The target was an aminomethyltransferase folate-binding domain-containing protein from Pseudomonadota.

Target sequence: MTQTLSERAVIALTGPEAKSFLQGLVTNDVTKVAPDHPAYAALLTPQGKILFDFLVFASDDGLFLDCRKSVREALIKRLSMYKLRAQVEISPRDDLAVVLEGAADPRHPGLPPRGIAAITGTPADEAYLARRLELGIPEGDDFGSGALFALDAGFDELHGVAFDKGCYIGQELTARMKHRGTDRKRLLLATALEGALSQNTPVTSGDMALGDIISVYGAKGFALIRLDRLAEAKEPLVAAGLAVILTKQDWLV

Starting nanobody, numbered sequentially along the chain: QVQLQESGGGLVQAGGSLRLSCAASGSNFYFIIMGWYRQAPGKEREFVATILVDGDTDYADSVKGRFTISRDNAKNTVYLQMNSLKPEDTAVYYCAVYAVDLDNPGKYTDYWGQGTQVTVSS

Predicted complex (target, then binder):
């Protein structure tokens, strides 16, 4: 049975200007998207913070976006606000599922293959989450909403930003952060030794705050951490009274 | 081609107010995002405020509660009402827009104004 991600949803962008429309809005180069070559991208605030992330697939007459189901309606609304006279139709595709077969996932070779198909399939959302957490790969809620800069979240290392494309929303700050090389915060994997993490709680070493837990999955989660403070930490790391381990993922530079 | 003209800058005492305006002109353009940025001497240009075509706004933390951005879509004009001004607000204020050419719907371009000086004396 083909495995599906039931918490993902599909948006179709159809029409002769679908690629050029999306190209001016998102972090990655969607002109290079092809049947075996999907792209990872985000729509940012004008200030460079992540609003929506998604995978972009080629379709026969445009593009498909593979996005989190819970935000599909909001993403469609935001894209529709930008389209005006563009020759593109933006529509939800409830007849399509995100499947764990097809092309290599552009974010990391350890993730399962990814595609879009008109099938029911067997939900594999728990296994997919477990694999993401094993690799420490954030997505969706792990970025908050308008909370994290793309480069702090690892979008460069996840292959979600093109630095050699034309304009897009939030580009100026994103390009400046890359050029300066001053990424002092990173979104790291956090693991509680006992118990469950709590969202929006500080991570501390003694009296020094290192950052905050952003998202939680029981004992695991993602935390936005100041790396300079982590390097200076001399006490055990704690979040809401729980001992925690922070892991800098092996795919982070 | 889009032209941006800022106005409303000047010298003001701390605690005072100014209202900046920026009119965007150009046939067949749709201004998706309009905003204000500023650059103080010796500092990088920084974000102040943006407003989307639907009225959705965002502000830098340093100006929240003191500055209000608004736009008039019929006139393609963006405004920045600056209240409770501080010497730290002294900068050249730039109008910026993200626009699509309606004759080339896939072509999005940033345009920047020449800037208007705001000086807040203590």
């Amino acid at each position: 049975m083909t495995q599906t991600l039931s918490e993902r949803a599909v948006i179709a962008l159809t029409g002769p200007e679908a690629k050029s429309f999306l190209q001016g809005l998102v972090t990655n180069d969607v002109t290079k998207v092809a049947p075996d070559h999907p792209a990872y991208a985000a729509l940012l605030t004008p200030q460079g913070k992540i609003l929506f992330d998604f995978l972009v697939f080629a379709s026969d007459d445009g593009l498909f976006l593979d996005c989190r189901k819970s935000v599909r309606e909001a993403l469609i609304k935001r894209l529709s606000m930008y389209k005006l006279r563009a020759q593109v139709e933006i529509s939800p595709r409830d007849d399509l599922a995100v499947v764990l077969e097809g092309a290599a996932d552009p974010r990391h070779p350890g993730l399962p293959p990814r595609g879009i198909a008109a099938i029911t399939g067997t939900p594999a959302d728990e296994a997919y989450l477990a694999r993401r957490l094993e690799l420490g790969i954030p997505e969706g809620d792990d970025f908050g909403s308008g909370a994290l800069f793309a480069l702090d979240a690892g979008f460069d290392e996840l292959h979600g930003v093109a630095f050699d494309k034309g304009c897009y929303i939030g580009q100026e700050l994103t390009a400046r952060m890359k050029h300066r090389g001053t990424d002092r915060k990173r979104l790291l994997l956090a693991t509680a030794l006992e118990g469950a993490l709590s969202q929006n709680t500080p991570v501390t070493s003694g009296d020094m705050a290192l950052g905050d837990i952003i998202s939680v999955y029981g004992a695991k989660g993602f935390a936005l951490i100041r790396l300079d403070r982590l390097a200076e930490a001399k006490e055990p790391l704690v979040a809401a009274g729980l001992a925690v381990i922070l892991t800098k993922q092996d795919w982070l530079v | 081609q889009v032209q941006l003209q800022e106005s409303g800058g000047g010298l003001v005492q701390a605690g005072g107010s100014l209202r900046l305006s920026c009119a965007a002109s150009g046939s067949n353009f749709y201004f998706i995002i309009m905003g204000w940025y500023r650059q103080a001497p010796g500092k990088e240009r920084e974000f102040v405020a943006t407003i989307l075509v639907d009225g959705d706004t965002d502000y830098a933390d340093s100006v929240k509660g003191r500055f209000t951005i608004s736009r008039d879509n019929a006139k393609n004009t963006v405004y920045l009402q600056m209240n409770s001004l501080k010497p730290e607000d002294t900068a050249v204020y730039y109008c910026a827009v993200y626009a699509v050419d309606l004759d080339n719907p896939g072509k999005y371009t940033d345009y920047w104004g020449q800037g208007t000086q705001v000086t807040v004396s203590s």

All structures and outcomes here were computed, and none was measured experimentally.

## Design 1: D54Y

With D54Y in the nanobody's CDR2, the design ranked lower than the starting sequence, our first reference. The aspartate had rested against target M81, whereas the tyrosine variant could not be docked with confidence. An aromatic ring can pair well with methionine, but it may have been too bulky or too nonpolar here.

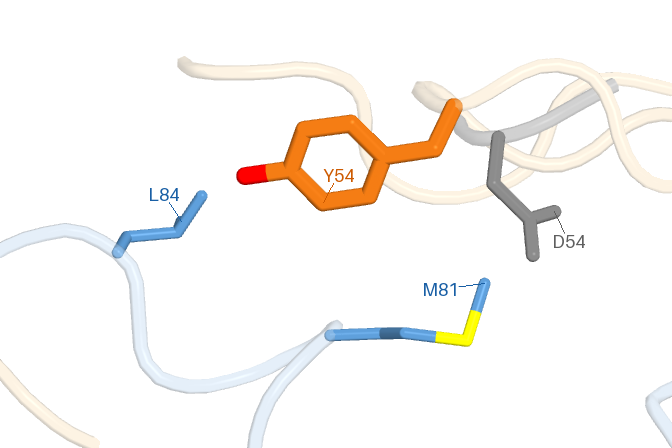
D54Y near target M81 and L84, with the old side chain in gray, the new one in orange and target residues in blue. Here and below, any dashes link polar atoms that lie close in one sampled model; some don't hold up in repeat predictions, and the text doesn't count them.

## Design 2: D54V and G106S

Combining D54V in CDR2 with G106S in CDR3 made predicted binding much weaker. In the reference, D54 lay against target M81, and G106 only grazed target S20 and F21. The variant had no dependable binding geometry, and this design alone could not assign the loss to either mutation.

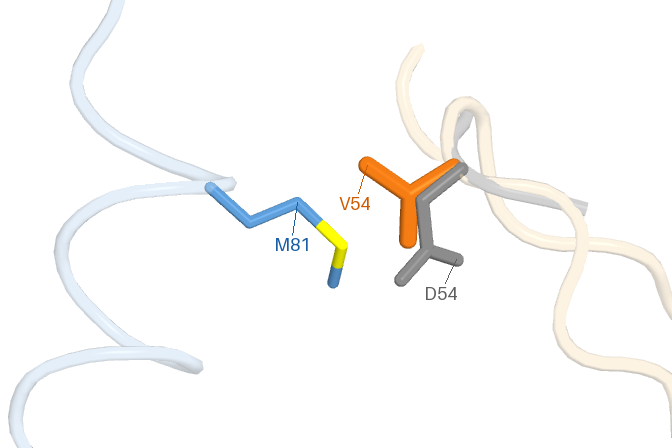
D54V beside target M81, with the variant superimposed on the earlier design's pose.

## Design 3: D101S

The CDR3 mutation D101S was expected to help, and this design became the reference. Neither aspartate nor serine made a lasting contact with the target, so the contacts did not explain the gain. Removing a charge might have altered the loop's preferred shape or its longer-range electrostatics.

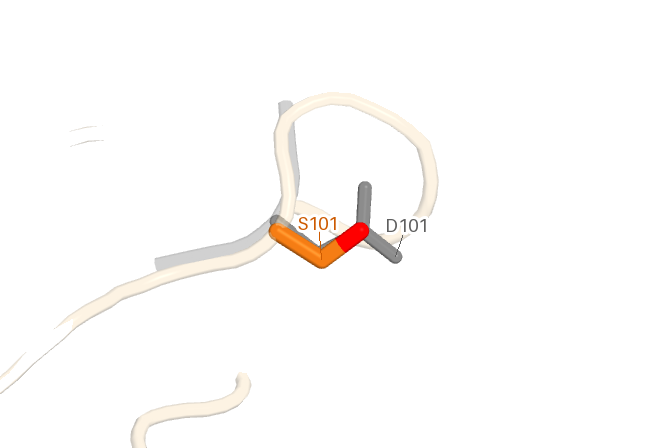
D101S, with no target residue near enough to be drawn.

## Design 4: Y98F

Predicted affinity decreased with Y98F in CDR3. The tyrosine had hydrogen-bonded to the backbone of target G24 and Y168 while lying against C167, Y168 and I169. Phenylalanine, which lacks only the hydroxyl, held no consistent contact, suggesting that those bonds anchored the ring.

Elsewhere, nanobody R45 lost its backbone hydrogen bond to target R176, and T50 left target P46. Nanobody V100 reached target L84, but D110 came close to the similarly charged target E172.

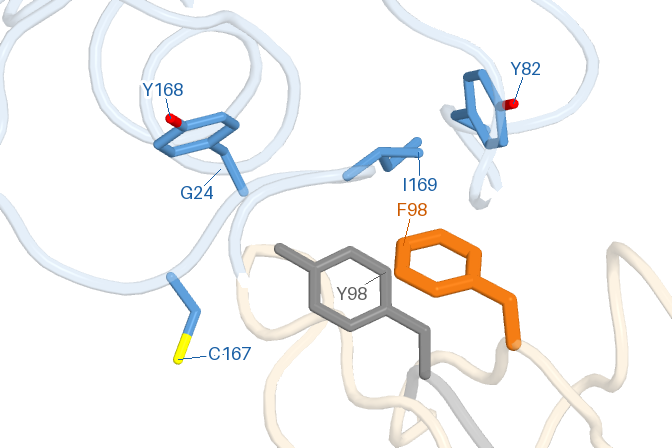
Y98F among target G24, Y82, C167, Y168 and I169.

## Design 5: D54I

D54I ranked far below the reference. Where aspartate had touched target M81, isoleucine left the placement of the nanobody uncertain. A hydrophobic neighbor evidently did not guarantee that a hydrophobic replacement would fit. The CDR2 turn may have relied on aspartate's polarity or backbone preferences.

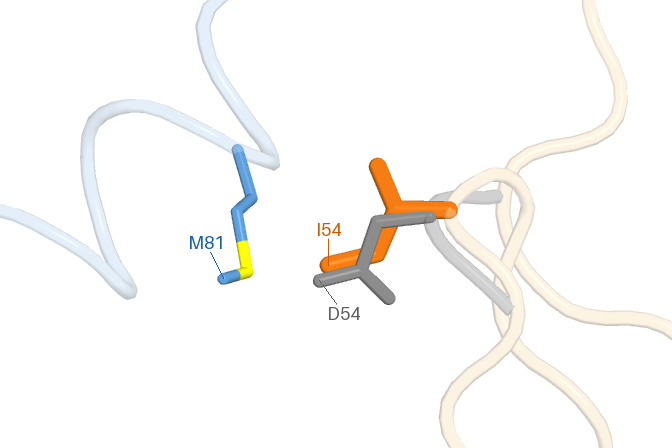
D54I next to target M81.

## Design 6: I32R

In CDR1, I32R was expected to hurt badly. The isoleucine had nestled against target Y82 and L84, and with arginine no reliable complex emerged. A long, charged side chain was probably hard to accommodate on this largely nonpolar patch.

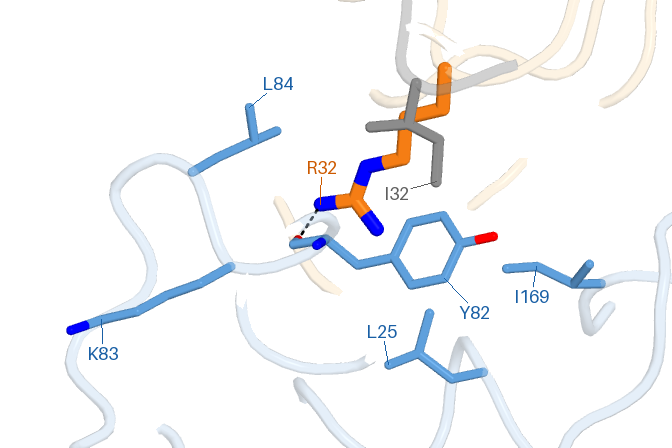
I32R with target L25, Y82, K83, L84 and I169.

## Design 7: D54V

On its own, D54V sharply decreased predicted affinity. Valine still touched target M81, but nanobody L52 no longer did, and Y108 lost its hydrogen bond to the backbone of target Y82. A new hydrogen bond from nanobody T50 to target Q47 did not compensate. D54V could therefore have accounted for the loss in design 2, leaving the effect of G106S unknown.

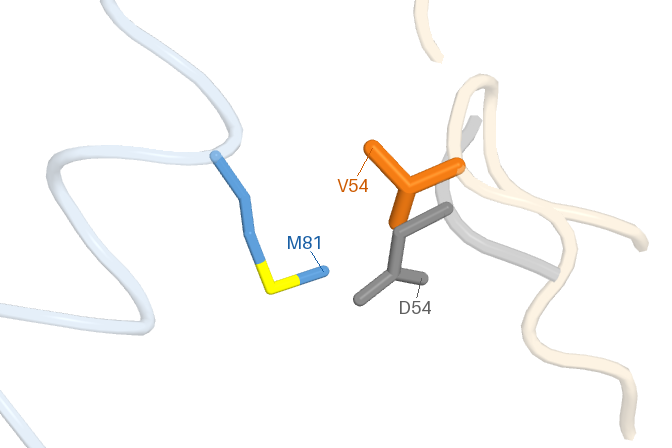
D54V alongside target M81.

## Design 8: T50P

T50P in CDR2 left predicted binding about the same, and the reference was kept. Threonine had contacted target P46, while proline touched both P46 and Q47. Nanobody Y30 gained a hydrogen bond to the backbone of target M81, and Y108 lost its bond to the backbone of Y82. These changes may have offset each other.

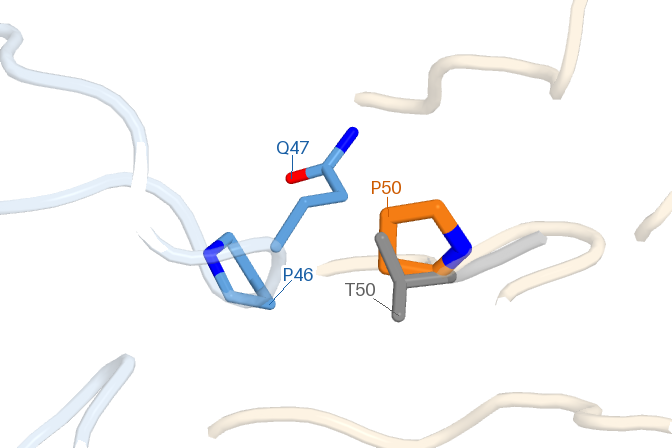
T50P facing target P46 and Q47.

## Design 9: G106T

Predicted binding was stronger with G106T in CDR3, making this the new reference. Glycine had merely brushed target S20. Threonine hydrogen-bonded to that serine and fitted against target E17, S20, F21 and A86. Its hydroxyl and methyl groups plausibly suited this partly polar, partly hydrophobic site, filling space that glycine had left empty.

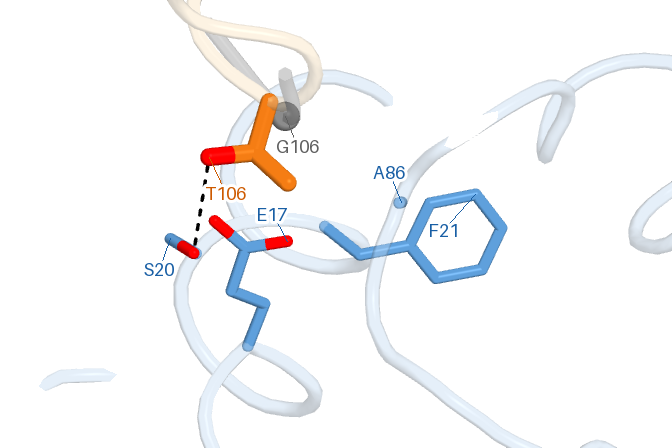
G106T with target E17, S20, F21 and A86.

## Design 10: L102R

The design carrying L102R in CDR3 ranked level with the reference and was not adopted. Leucine had leaned on target L84 and R85, whereas arginine gave up that packing and brought a positive charge near R85. Both changes looked unfavorable, so the contacts did not account for the neutral result.

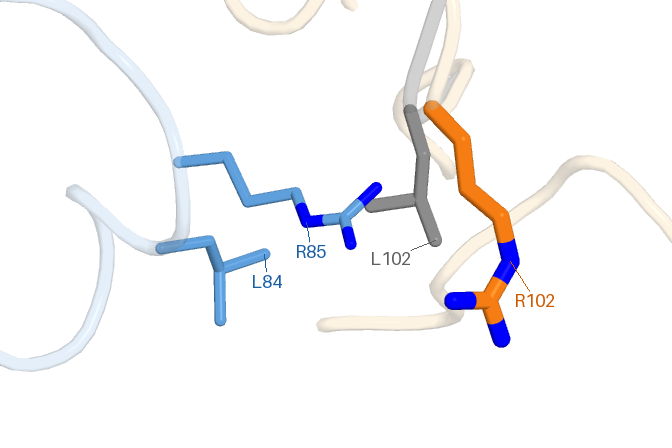
L102R near target L84 and R85.

## Design 11: Y108D

Predicted affinity fell steeply with Y108D in CDR3. The tyrosine had covered target G24 and L25 and hydrogen-bonded to the backbone of Y82. With aspartate, the nanobody had no well-defined position on the target. The short, charged side chain presumably could neither replace the ring's surface nor reach as far as its hydroxyl.

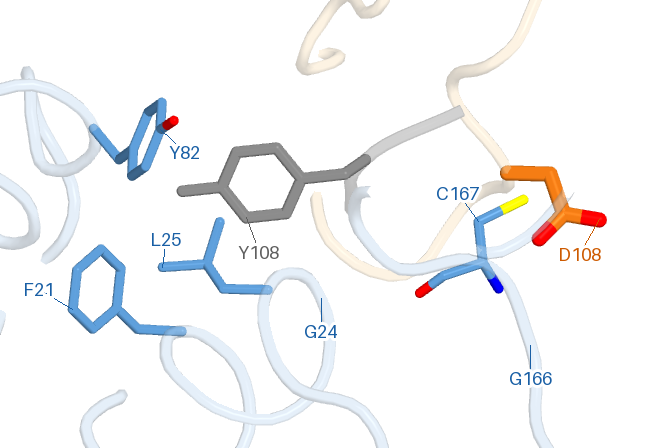
Y108D near target F21, G24, L25, Y82, G166 and C167, with the variant overlaid on the earlier design's pose.

## Design 12: D54N

D54N was expected to hurt. Asparagine kept the contact with target M81, but the neighboring salt bridge between nanobody D56 and target R78 disappeared. Since asparagine is nearly the same shape as aspartate, size alone could not explain the preference at this position. The common feature of all four replacements was loss of the carboxylate, which may have organized CDR2 or favored its approach to R78.

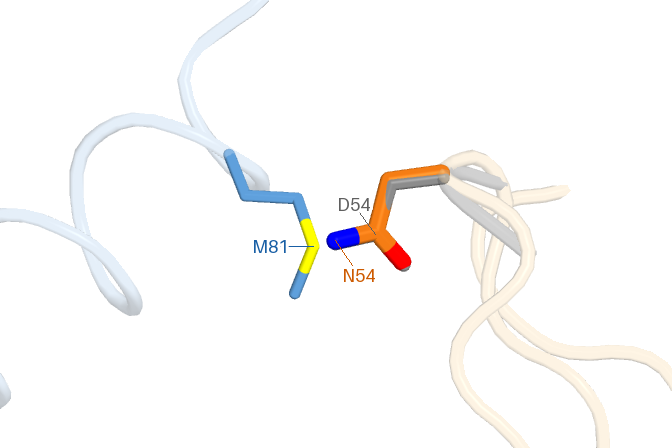
D54N against target M81.

## Design 13: D110Q

Predicted affinity was essentially unchanged by D110Q in CDR3, so the reference stayed. Aspartate had only skimmed target C167, and glutamine just reached target E172. Nanobody Y98 lost its packing on C167 and its hydrogen bonds to the G24 and C167 backbones, but picked up target P46. Nanobody I32 and I33 gained contacts with target L84 and Y82, respectively, perhaps balancing those losses.

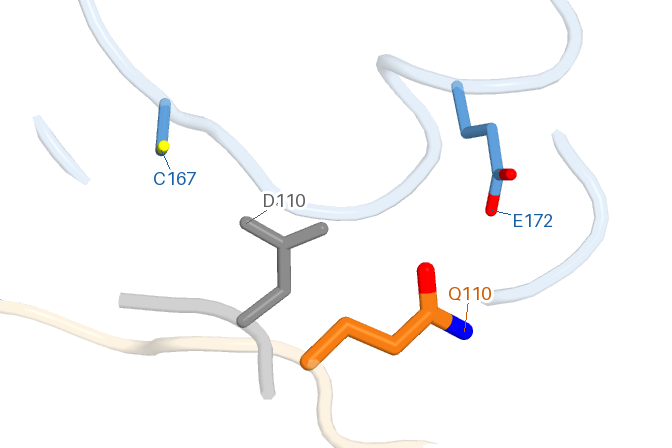
D110Q with target C167 and E172.

## Design 14: L52S

L52S in CDR2 gave much weaker predicted binding. Serine still touched target M81, as leucine had, but the surrounding interface rearranged. Nanobody I33 lost target I169, T50 lost P46, and the salt bridge from D56 to R78 broke. New contacts from nanobody I32 to M81 and from Y98 to P46, including a hydrogen bond to its backbone, were not enough. Leucine's nonpolar bulk probably helped seat the whole loop.

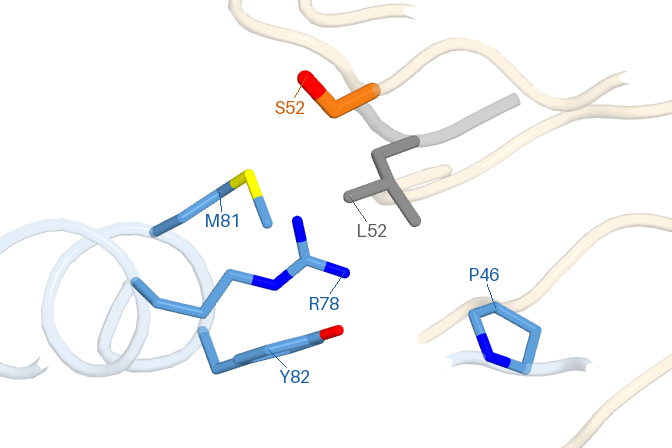
L52S among target P46, R78, M81 and Y82.

## Design 15: V53L and L102Y

Together, V53L in CDR2 and L102Y in CDR3 ranked higher, and the pair was carried into a new reference. Position 53 traded its contact with target M81 for one with L84. Position 102, previously touching both L84 and R85, now lay against R85 alone, which nanobody Y30 also reached.

The longer leucine may have taken over L84 while the tyrosines offered their rings to the arginine. Neither mutation was tried alone, so their contributions could not be separated.

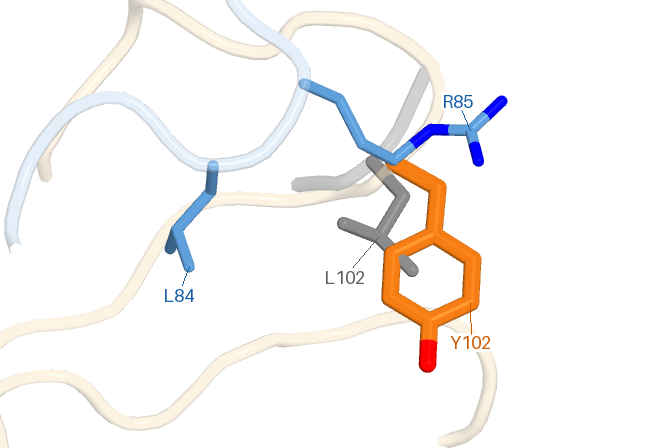
L102Y beside target L84 and R85.

## Design 16: I32Q and Y108N

Pairing I32Q in CDR1 with Y108N in CDR3 greatly decreased predicted affinity. I32 had sat against target Y82, while Y108 had covered G24 and L25 and bonded to the Y82 backbone. The double mutant could not be placed reliably. Both mutations replaced hydrophobic surface with a polar amide, echoing the earlier losses at these positions, though either could have been responsible.

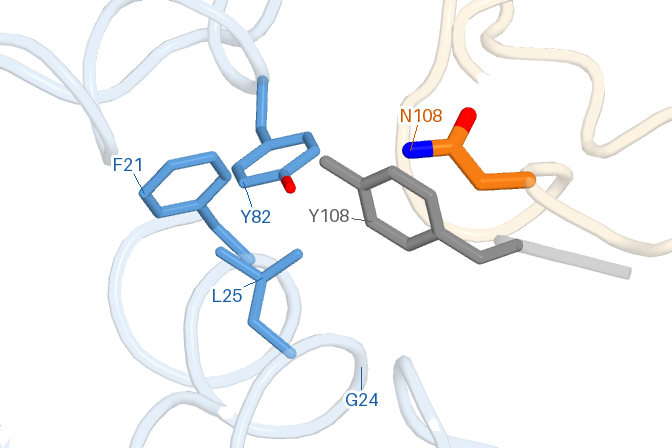
Y108N with target F21, G24, L25 and Y82.

## What the predictions favored

The best design was design 15, carrying V53L, D101S, L102Y and G106T. It ranked far above the start and had a confidently predicted interface.

Final sequence: QVQLQESGGGLVQAGGSLRLSCAASGSNFYFIIMGWYRQAPGKEREFVATILLDGDTDYADSVKGRFTISRDNAKNTVYLQMNSLKPEDTAVYYCAVYAVSYDNPTKYTDYWGQGTQVTVSS

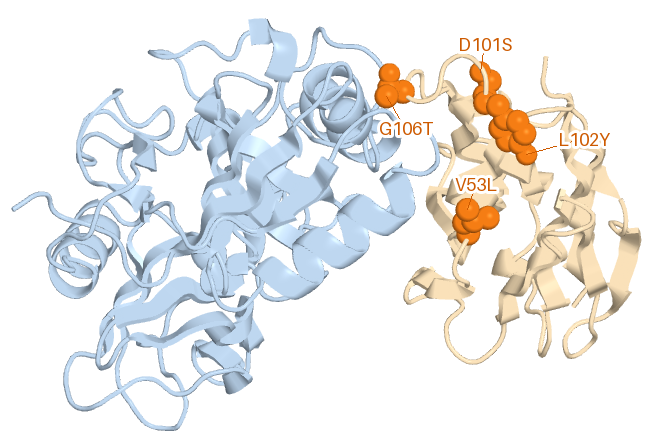
The final complex, with the target in pale blue, the nanobody in pale orange and side chains that differ from the start as orange spheres.

The predictions favored two tyrosines in CDR3 that combined ring packing with hydrogen bonds to the target backbone: Y98 at target G24 and C167 to I169, and Y108 at G24, L25 and Y82. They also favored hydrophobic side chains at nanobody 32 and 52, against target Y82 and M81, and aspartate at 54, close to the salt bridge from D56 to target R78.

The modelled gains came from threonine at 106 beside target S20 and F21, serine at the noncontacting position 101, and the combination of L53 and Y102 at target L84 and R85. Positions 50 and 110 each tolerated the one mutation tried. The framework also contributed, with E44 and R45 at target R176, E44 at R180, F47 at Q47 and W112 at E172, although these residues were never varied.

For predicted affinity, the changes to avoid were removing the hydroxyl at 98, putting short polar residues at 52 or 108, introducing a charged or polar side chain at 32, and giving up the carboxylate at 54.